Substitutions in a minibinder against a YbjN domain-containing protein

The target, a YbjN domain-containing protein: MPGSIDAEQIQQWIDDELVENIEQVPDNAAEFNFAIEMSNILVHVVQRQSDGPVIIGQQIEYSEDIRSRIQNLSEADRNDLVARIRELLTEVPVIYGFHNQNGENVIFKDMSQIFLEYRIYPDGLSQHSLMTGLVDVWKAMRYLDDIVTLIDSVENKRV

The starting binder, 64 residues long: MPPPPDRSFFFEMNQRLIQLAKEAMRDDGDDEDIEALVAEIKSAGATGPLRPVRLPRRVLRRLR

Modelled complex:
Amino acid sequence: MPGSIDAEQIQQWIDDELVENIEQVPDNAAEFNFAIEMSNILVHVVQRQSDGPVIIGQQIEYSEDIRSRIQNLSEADRNDLVARIRELLTEVPVIYGFHNQNGENVIFKDMSQIFLEYRIYPDGLSQHSLMTGLVDVWKAMRYLDDIVTLIDSVENKRV
Amino acid sequence: MPPPPDRSFFFEMNQRLIQLAKEAMRDDGDDEDIEALVAEIKSAGATGPLRPVRLPRRVLRRLR
């Protein structure tokens, strides 16, 4: 039946020039789970079921210092921050959301974790779509990693 | 519709990976050693504000 994806094929499609490391994680709830490091950013490529989508992404916790800074922003500055985050993430076709430490959806003020998902359904899976999704998720994570700069910029614009 | 699990996909993955690590290392550690392992997993390789879950190589070798 169509829809079966070979983990060896996924690994062969990944461009060696972009990655520092690829590990196959022995995840018993997945057909395969690759942990891929790209410029110090860790991204997973996972398929849960052989006829299901390949999912690229990550769930990341922000440090307590960052969470405290977000809560201490004025409502106006916090609204500016989340608007800038949404603008950046809208430029890439990733699904994202704000979670608390239990993985529950929360408003931005109360978030401690963010998730990113890029889904590739079986009829669209190719080296092209895989690498596009990896780069898109990586770009989104790079922007989110720069959160201190974003916070500083919204605070300084008040003047 | 299995909709909520899709939005928590990587959260559930991370919880599963942490549990697998704890089980793999149980024979060698007491509760304090396991707590240290979990802390390592949650902060391994973190040099910035983002804290991904990452399994140490010694855990990966034990699982293989």

The site lay mostly along the target's strands and neighbouring loops. The binder's first helix set F9, F10, F11 and M13 against a surface that included target H44, V46 and I55 through Q59. A binder loop, P49 to R51, ran beside target I60 through S63 and reached the helical residues L144, D145 and I147 of the target. The binder's third helix lay near target E23 and P26.

All structures and outcomes here were computed, and remain unverified predictions. Each round began from the best design so far, called the parent. Residues belong to the binder unless marked as the target's.

Round 1. F9->L shortened a first-helix residue that rested on target V46, R48 and I55, while L60->R put a charge where the third helix touched target P26. The model suggested that the pair left affinity far lower than before, and neither was kept. L9 no longer reached target V46, and R60 formed a salt bridge with target E23 as R57 lost its own. The binder probably gave up nonpolar packing merely to exchange one salt bridge for another.

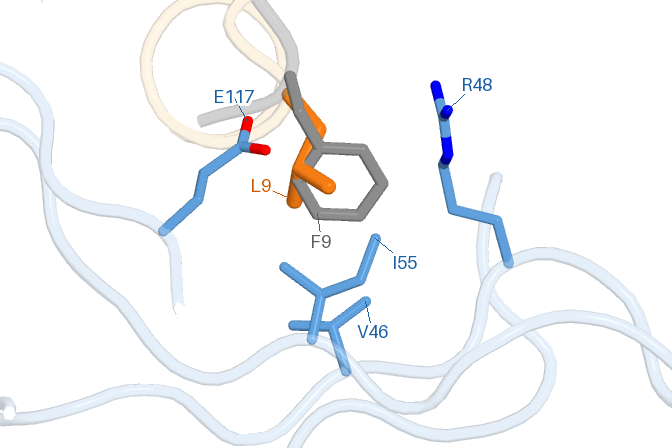
F9->L beside target V46, R48 and I55, with the old side chain gray, the new one orange and target residues blue. Dashes in these pictures mark polar contacts in a single prediction; a bond that most other predictions lack is treated as absent in the text.

Round 2. F10->D replaced a first-helix ring lying across target H44, V46, I55 through Q59 and E117, and L60->T altered the contact with target P26. The predicted outcome was a large loss of affinity, so the parent stayed. The variant could not be placed reliably on the target. Burying a small charged group in place of a broad ring would plausibly be costly, although T60 may have contributed.

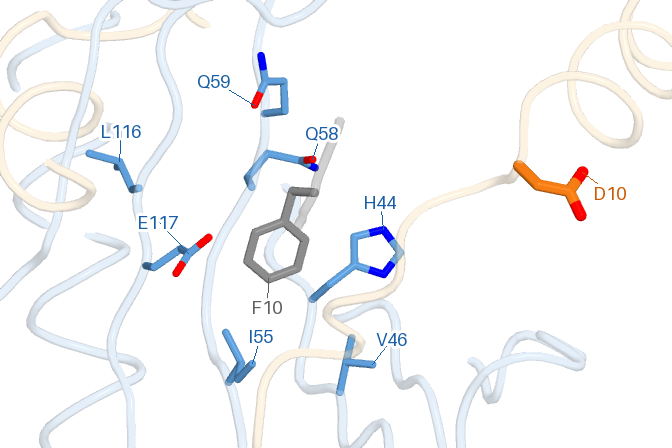
F10->D laid onto the parent's pose, near target H44, V46, I55, Q58, Q59 and E117.

Round 3. M13->F enlarged a first-helix residue touching target H44, and L50->F enlarged a loop residue nestled among target I60, Y62, L144 and D145. The result was likely a far poorer binder than the parent and was set aside. F13 additionally reached target V25, D27 and N33, and F50 reached target M141. However, F9 left target I55, L17 left target V25, and N14 lost its hydrogen bond to the backbone of target Q59. The added bulk may have displaced neighbours that already fitted.

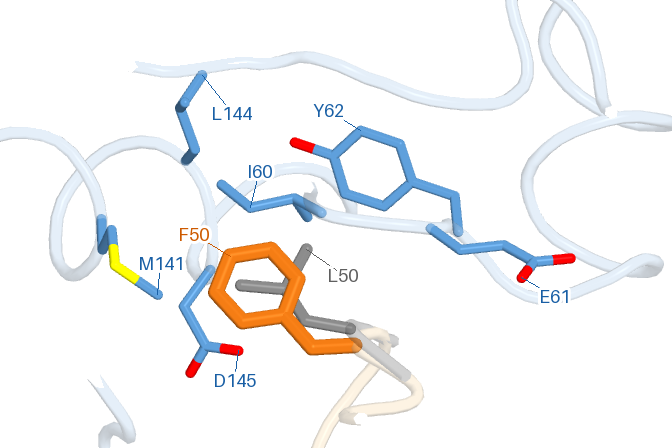
L50->F among target I60, Y62, M141, L144 and D145.

Round 4. L63->Q placed a polar amide in the third helix, where leucine leaned on target P26. Binding was evaluated in the model, and the substitution hurt it, so leucine stayed. Q63 still touched the proline, as L20 now did, but R57 lost its salt bridge with target E23. Proline's nonpolar ring probably made a poorer partner for an amide than for a hydrocarbon.

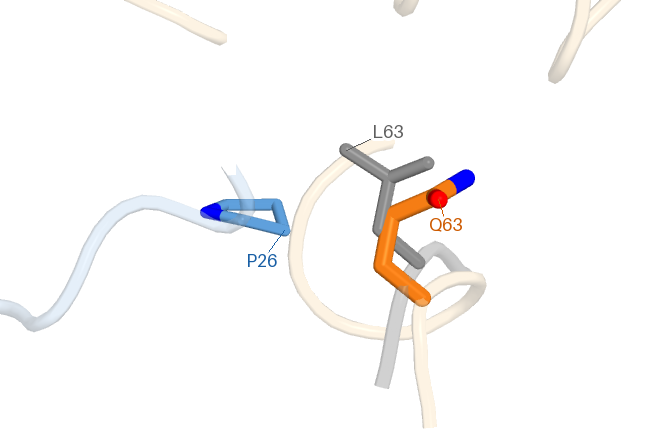
L63->Q beside target P26.

Round 5. L55->T changed a loop residue that only grazed target V25. Our model suggested that this greatly hindered recognition of the target, and it was dropped. No dependable bound arrangement emerged. So faint a contact did not explain the loss, though leucine may have supported the binder's own shape.

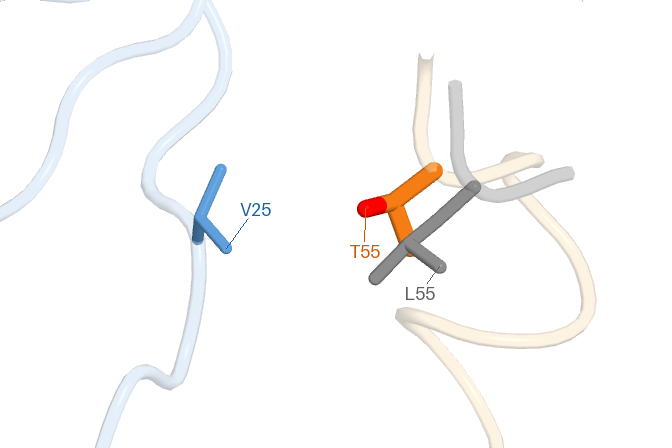
L55->T near target V25.

Round 6. L50->F, in the pocket formed by target I60, Y62, L144 and D145, was paired with L63->Y, against target P26. Carrying both, the binder was predicted to be impaired relative to the parent, which was retained. F50 traded target L144 for target M141, while Y63 stayed on the proline. N14 again lost its hydrogen bond, and R51 stopped packing against target E61. The ring at position 50 may have shifted the loop, but neither substitution was tested alone.

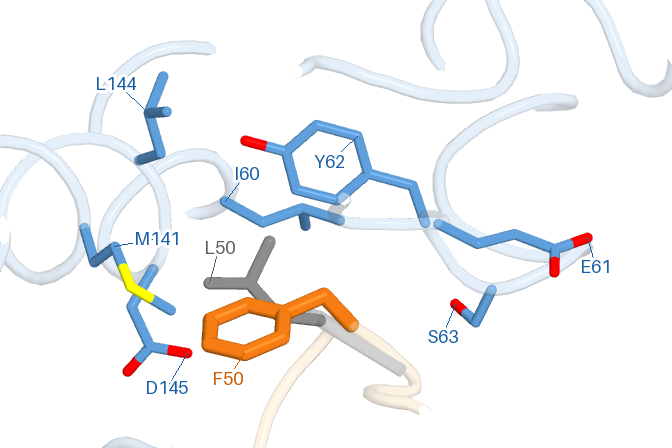
L50->F with target I60 through S63, M141, L144 and D145.

Round 7. L20->A trimmed a first-helix residue that brushed target P26, D27 and N28, and L63->M changed the side chain resting on target P26. The model put affinity higher than before, and both entered the parent. A20 made no lasting target contact, while M63 kept the proline. Elsewhere, the F11 backbone gained a hydrogen bond to target Q59, P52 met target Q58, and L60 met target V25. Less bulk at position 20, a flexible nonpolar chain at 63, or both may have let the binder settle more closely.

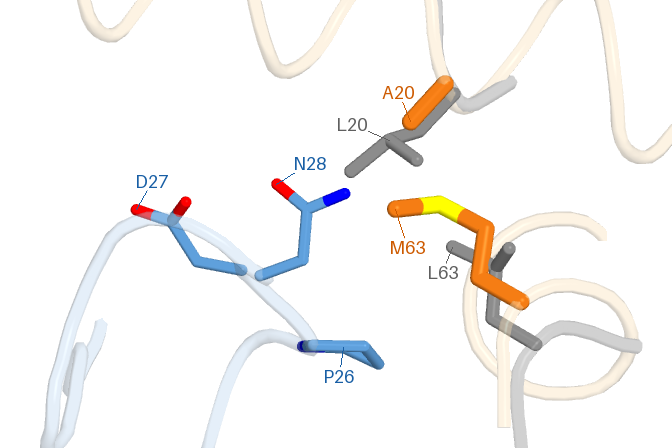
L20->A and L63->M near target P26, D27 and N28.

Round 8. M13->F was tried alone, replacing the methionine against target H44. The prediction was a large loss of affinity, and methionine stayed. The ring again added target V25, D27 and N33 to its contacts, but F9 lost target I55, L17 lost target D27, and the F11 backbone hydrogen bond disappeared. A side chain can touch more of a target while apparently spoiling the fit of its helix.

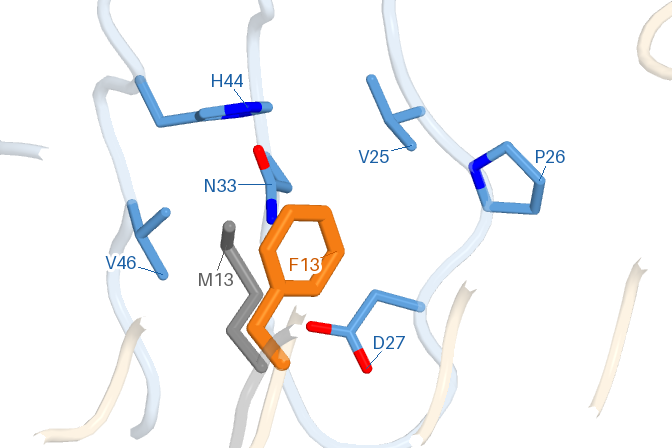
M13->F near target V25, D27, N33 and H44.

Round 9. F10->M replaced the ring over target I55 through Q59, and R64->M replaced the terminal residue, which hydrogen-bonded to the backbone of target Q24. This was likely a poorer binder than the parent and was not carried forward. M10 kept most of the ring's partners, losing target I56 and adding target E117, while M64 lay on target P26. The hydrogen bonds from R64 and the F11 backbone were both gone. Their loss, or that of the flat ring, could have accounted for the decline.

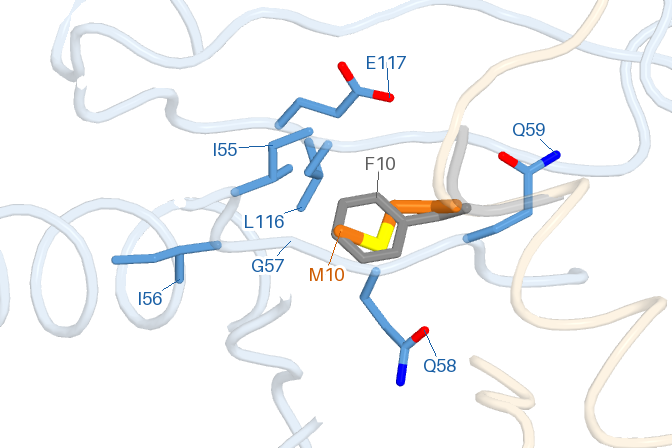
F10->M over target I55 through Q59, L116 and E117.

Round 10. F9->D put an acid where a ring met target V46, R48 and I55, and F11->Y added a hydroxyl to the ring against target Q59, N102 and G103. When binding was computed, the pair hurt it badly and was discarded. The model found no trustworthy placement for the variant. Losing nonpolar cover at position 9 was a plausible cause, despite the positive charge of target R48 nearby, but the role of Y11 remained unresolved.

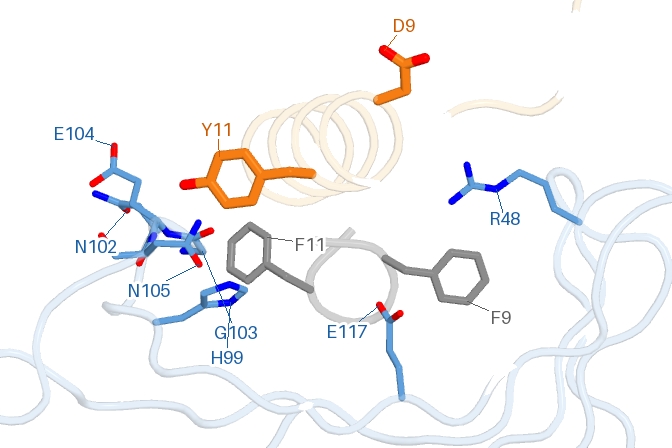
F9->D and F11->Y laid onto the parent's pose, near target R48, H99, N102, G103 and E117.

Round 11. E12->A removed a first-helix charge that lay just within reach of target R48. Our model suggested that recognition was essentially unaffected, and the parent kept E12. Alanine had no persistent target contact. Opposite charges in loose proximity had apparently contributed little.

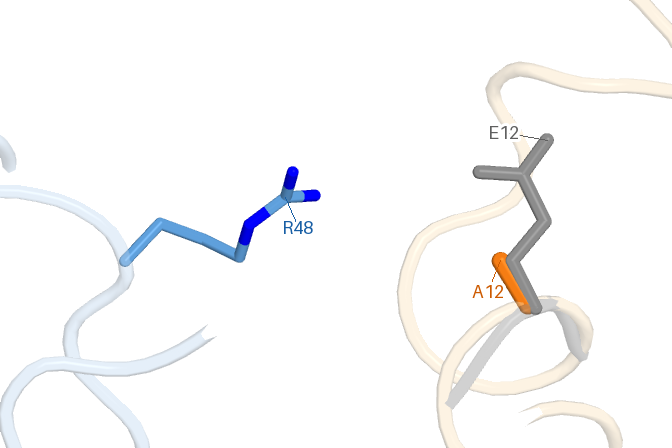
E12->A near target R48.

Round 12. R7->H changed a loop residue that touched target F115 and hydrogen-bonded through its backbone to target H99. Alongside it, L50->K introduced a charge among target I60, Y62, L144 and D145. With these substitutions, predicted binding was greatly impaired, so the parent stood. H7 kept target F115 but not the hydrogen bond, and K50 held only target I60 and Y62. Neighbouring P49 lost target I66 and I147 and its backbone bond to target S63. Lysine may have resisted burial and loosened the loop, though H7 could have shared the blame.

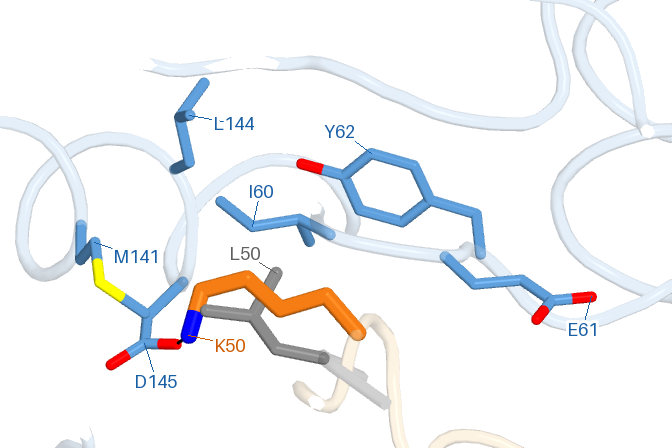
L50->K near target I60, Y62, L144 and D145.

Round 13. D33->E lengthened an acidic residue in the second helix that had no stable contact with the target. The model suggested higher affinity than before, and this variant became the parent. E33 also stayed clear of the target. R64 gained a salt bridge with target E23, while L50 lost target L144 and P52 lost target Q58. These distant shifts did not clearly explain the gain, but glutamate generally favors helices more than aspartate does and may have steadied the fold.

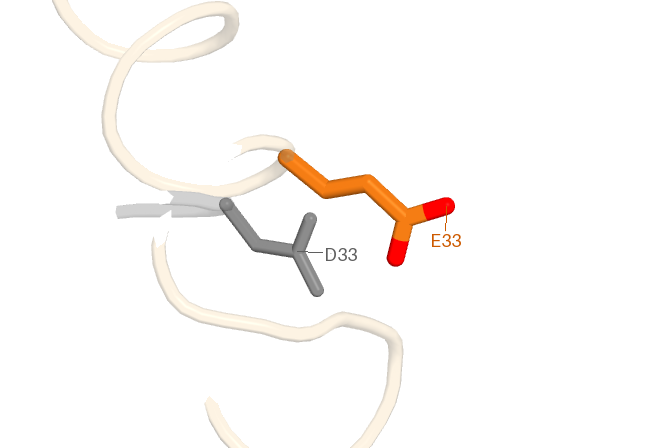
D33->E, with no target residue close enough to be drawn.

Round 14. M1->Q changed the first residue, which touched target Y96, and M13->I put a branched side chain where methionine met target H44. A large loss of affinity was predicted, and both were rejected. Q1 had no regular partner on the target, I13 touched target V46 instead of the histidine, and L17 lost target D27. Isoleucine may have lacked methionine's reach, although the change at position 1 could also have mattered.

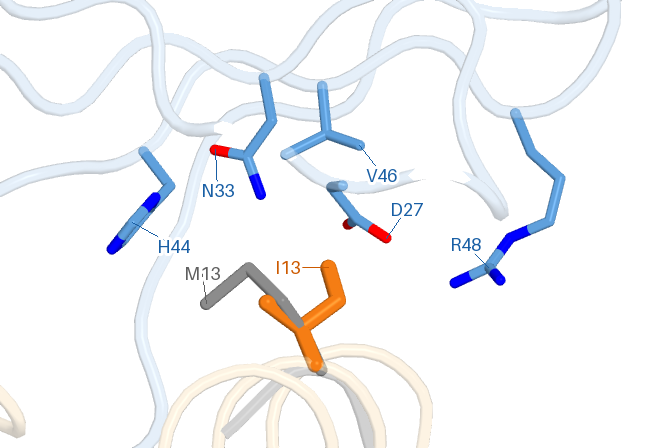
M13->I near target D27, N33, H44 and V46.

Round 15. R51->G removed a loop side chain lying along target E61 and S63, and R54->Q neutralized one that paired with target E37 and touched target L42. The variant was likely a far poorer binder than the parent, so both arginines stayed. G51 preserved the backbone hydrogen bond to target E61 without the packing, and Q54 kept target L42 without the salt bridge. Lost packing, lost charge pairing and a more flexible loop were all possible causes.

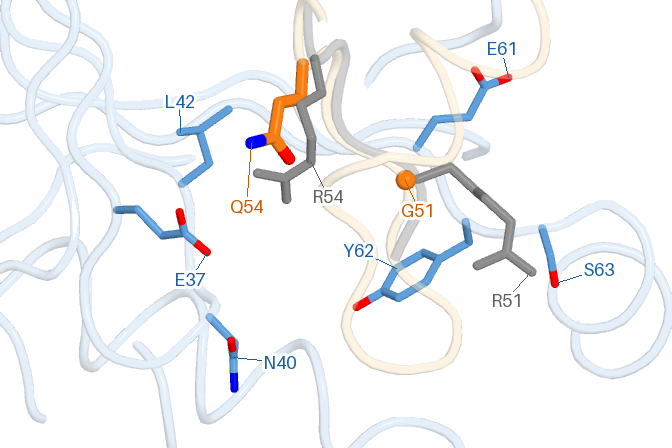
R51->G and R54->Q near target E37, L42, E61 and S63.

Round 16. M13->S put a small polar residue in place of the methionine on target H44. In the computed evaluation, this hurt binding severely, and it was not adopted. Serine only skimmed target D27 and N33, and R16 lost its salt bridge with target D27. Taken with phenylalanine and isoleucine, the result suggested that this position suited a long, slender, flexible side chain.

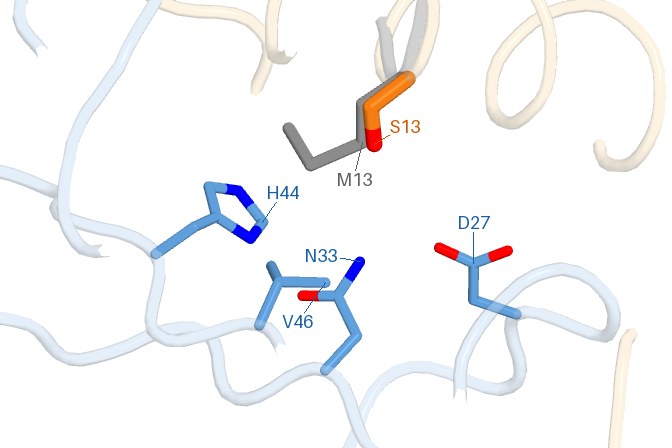
M13->S near target D27, N33, H44 and V46.

The best design carried L20->A, D33->E and L63->M, and was predicted to bind far better than the start, with a confidently modelled interface.

Its sequence: MPPPPDRSFFFEMNQRLIQAAKEAMRDDGDDEEIEALVAEIKSAGATGPLRPVRLPRRVLRRMR

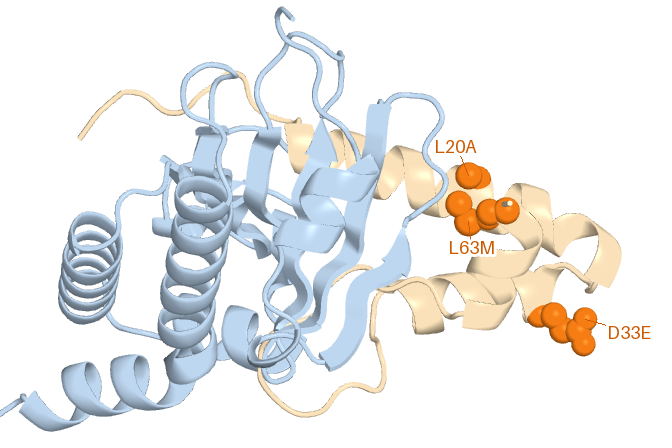
The whole final complex, with the target pale blue, the binder pale orange and the side chains from L20->A, D33->E and L63->M as orange spheres.

For this target, the predictions favored a nonpolar helix face on the strands: phenylalanines at binder positions 9, 10 and 11, and methionine at 13 against target H44. The evidence was clearest at position 13, where both a ring and a small polar residue were very costly alone. The phenylalanines were changed only in pairs of substitutions, but variants with an acid at 9 or 10 could not be reliably placed.

In the binder's loop, the predictions favored leucine at 50 against target I60 and Y62, flanked by backbone hydrogen bonds to target E61 and S63. They also favored keeping the arginines at 51 and 54, the latter paired with target E37, and leucine at 55 despite its slight contact. Designs with a ring or a charge at 50 fared worse, always alongside another substitution. Near target P26, the preferred combination was alanine at 20, leucine at 60 and methionine at 63, with R57 and R64 pairing with target E23. Away from the interface, glutamate was preferred to aspartate at 33. Overall, the predictions argued against polar groups at the nonpolar contacts, and against extra bulk that won new contacts at the expense of existing ones.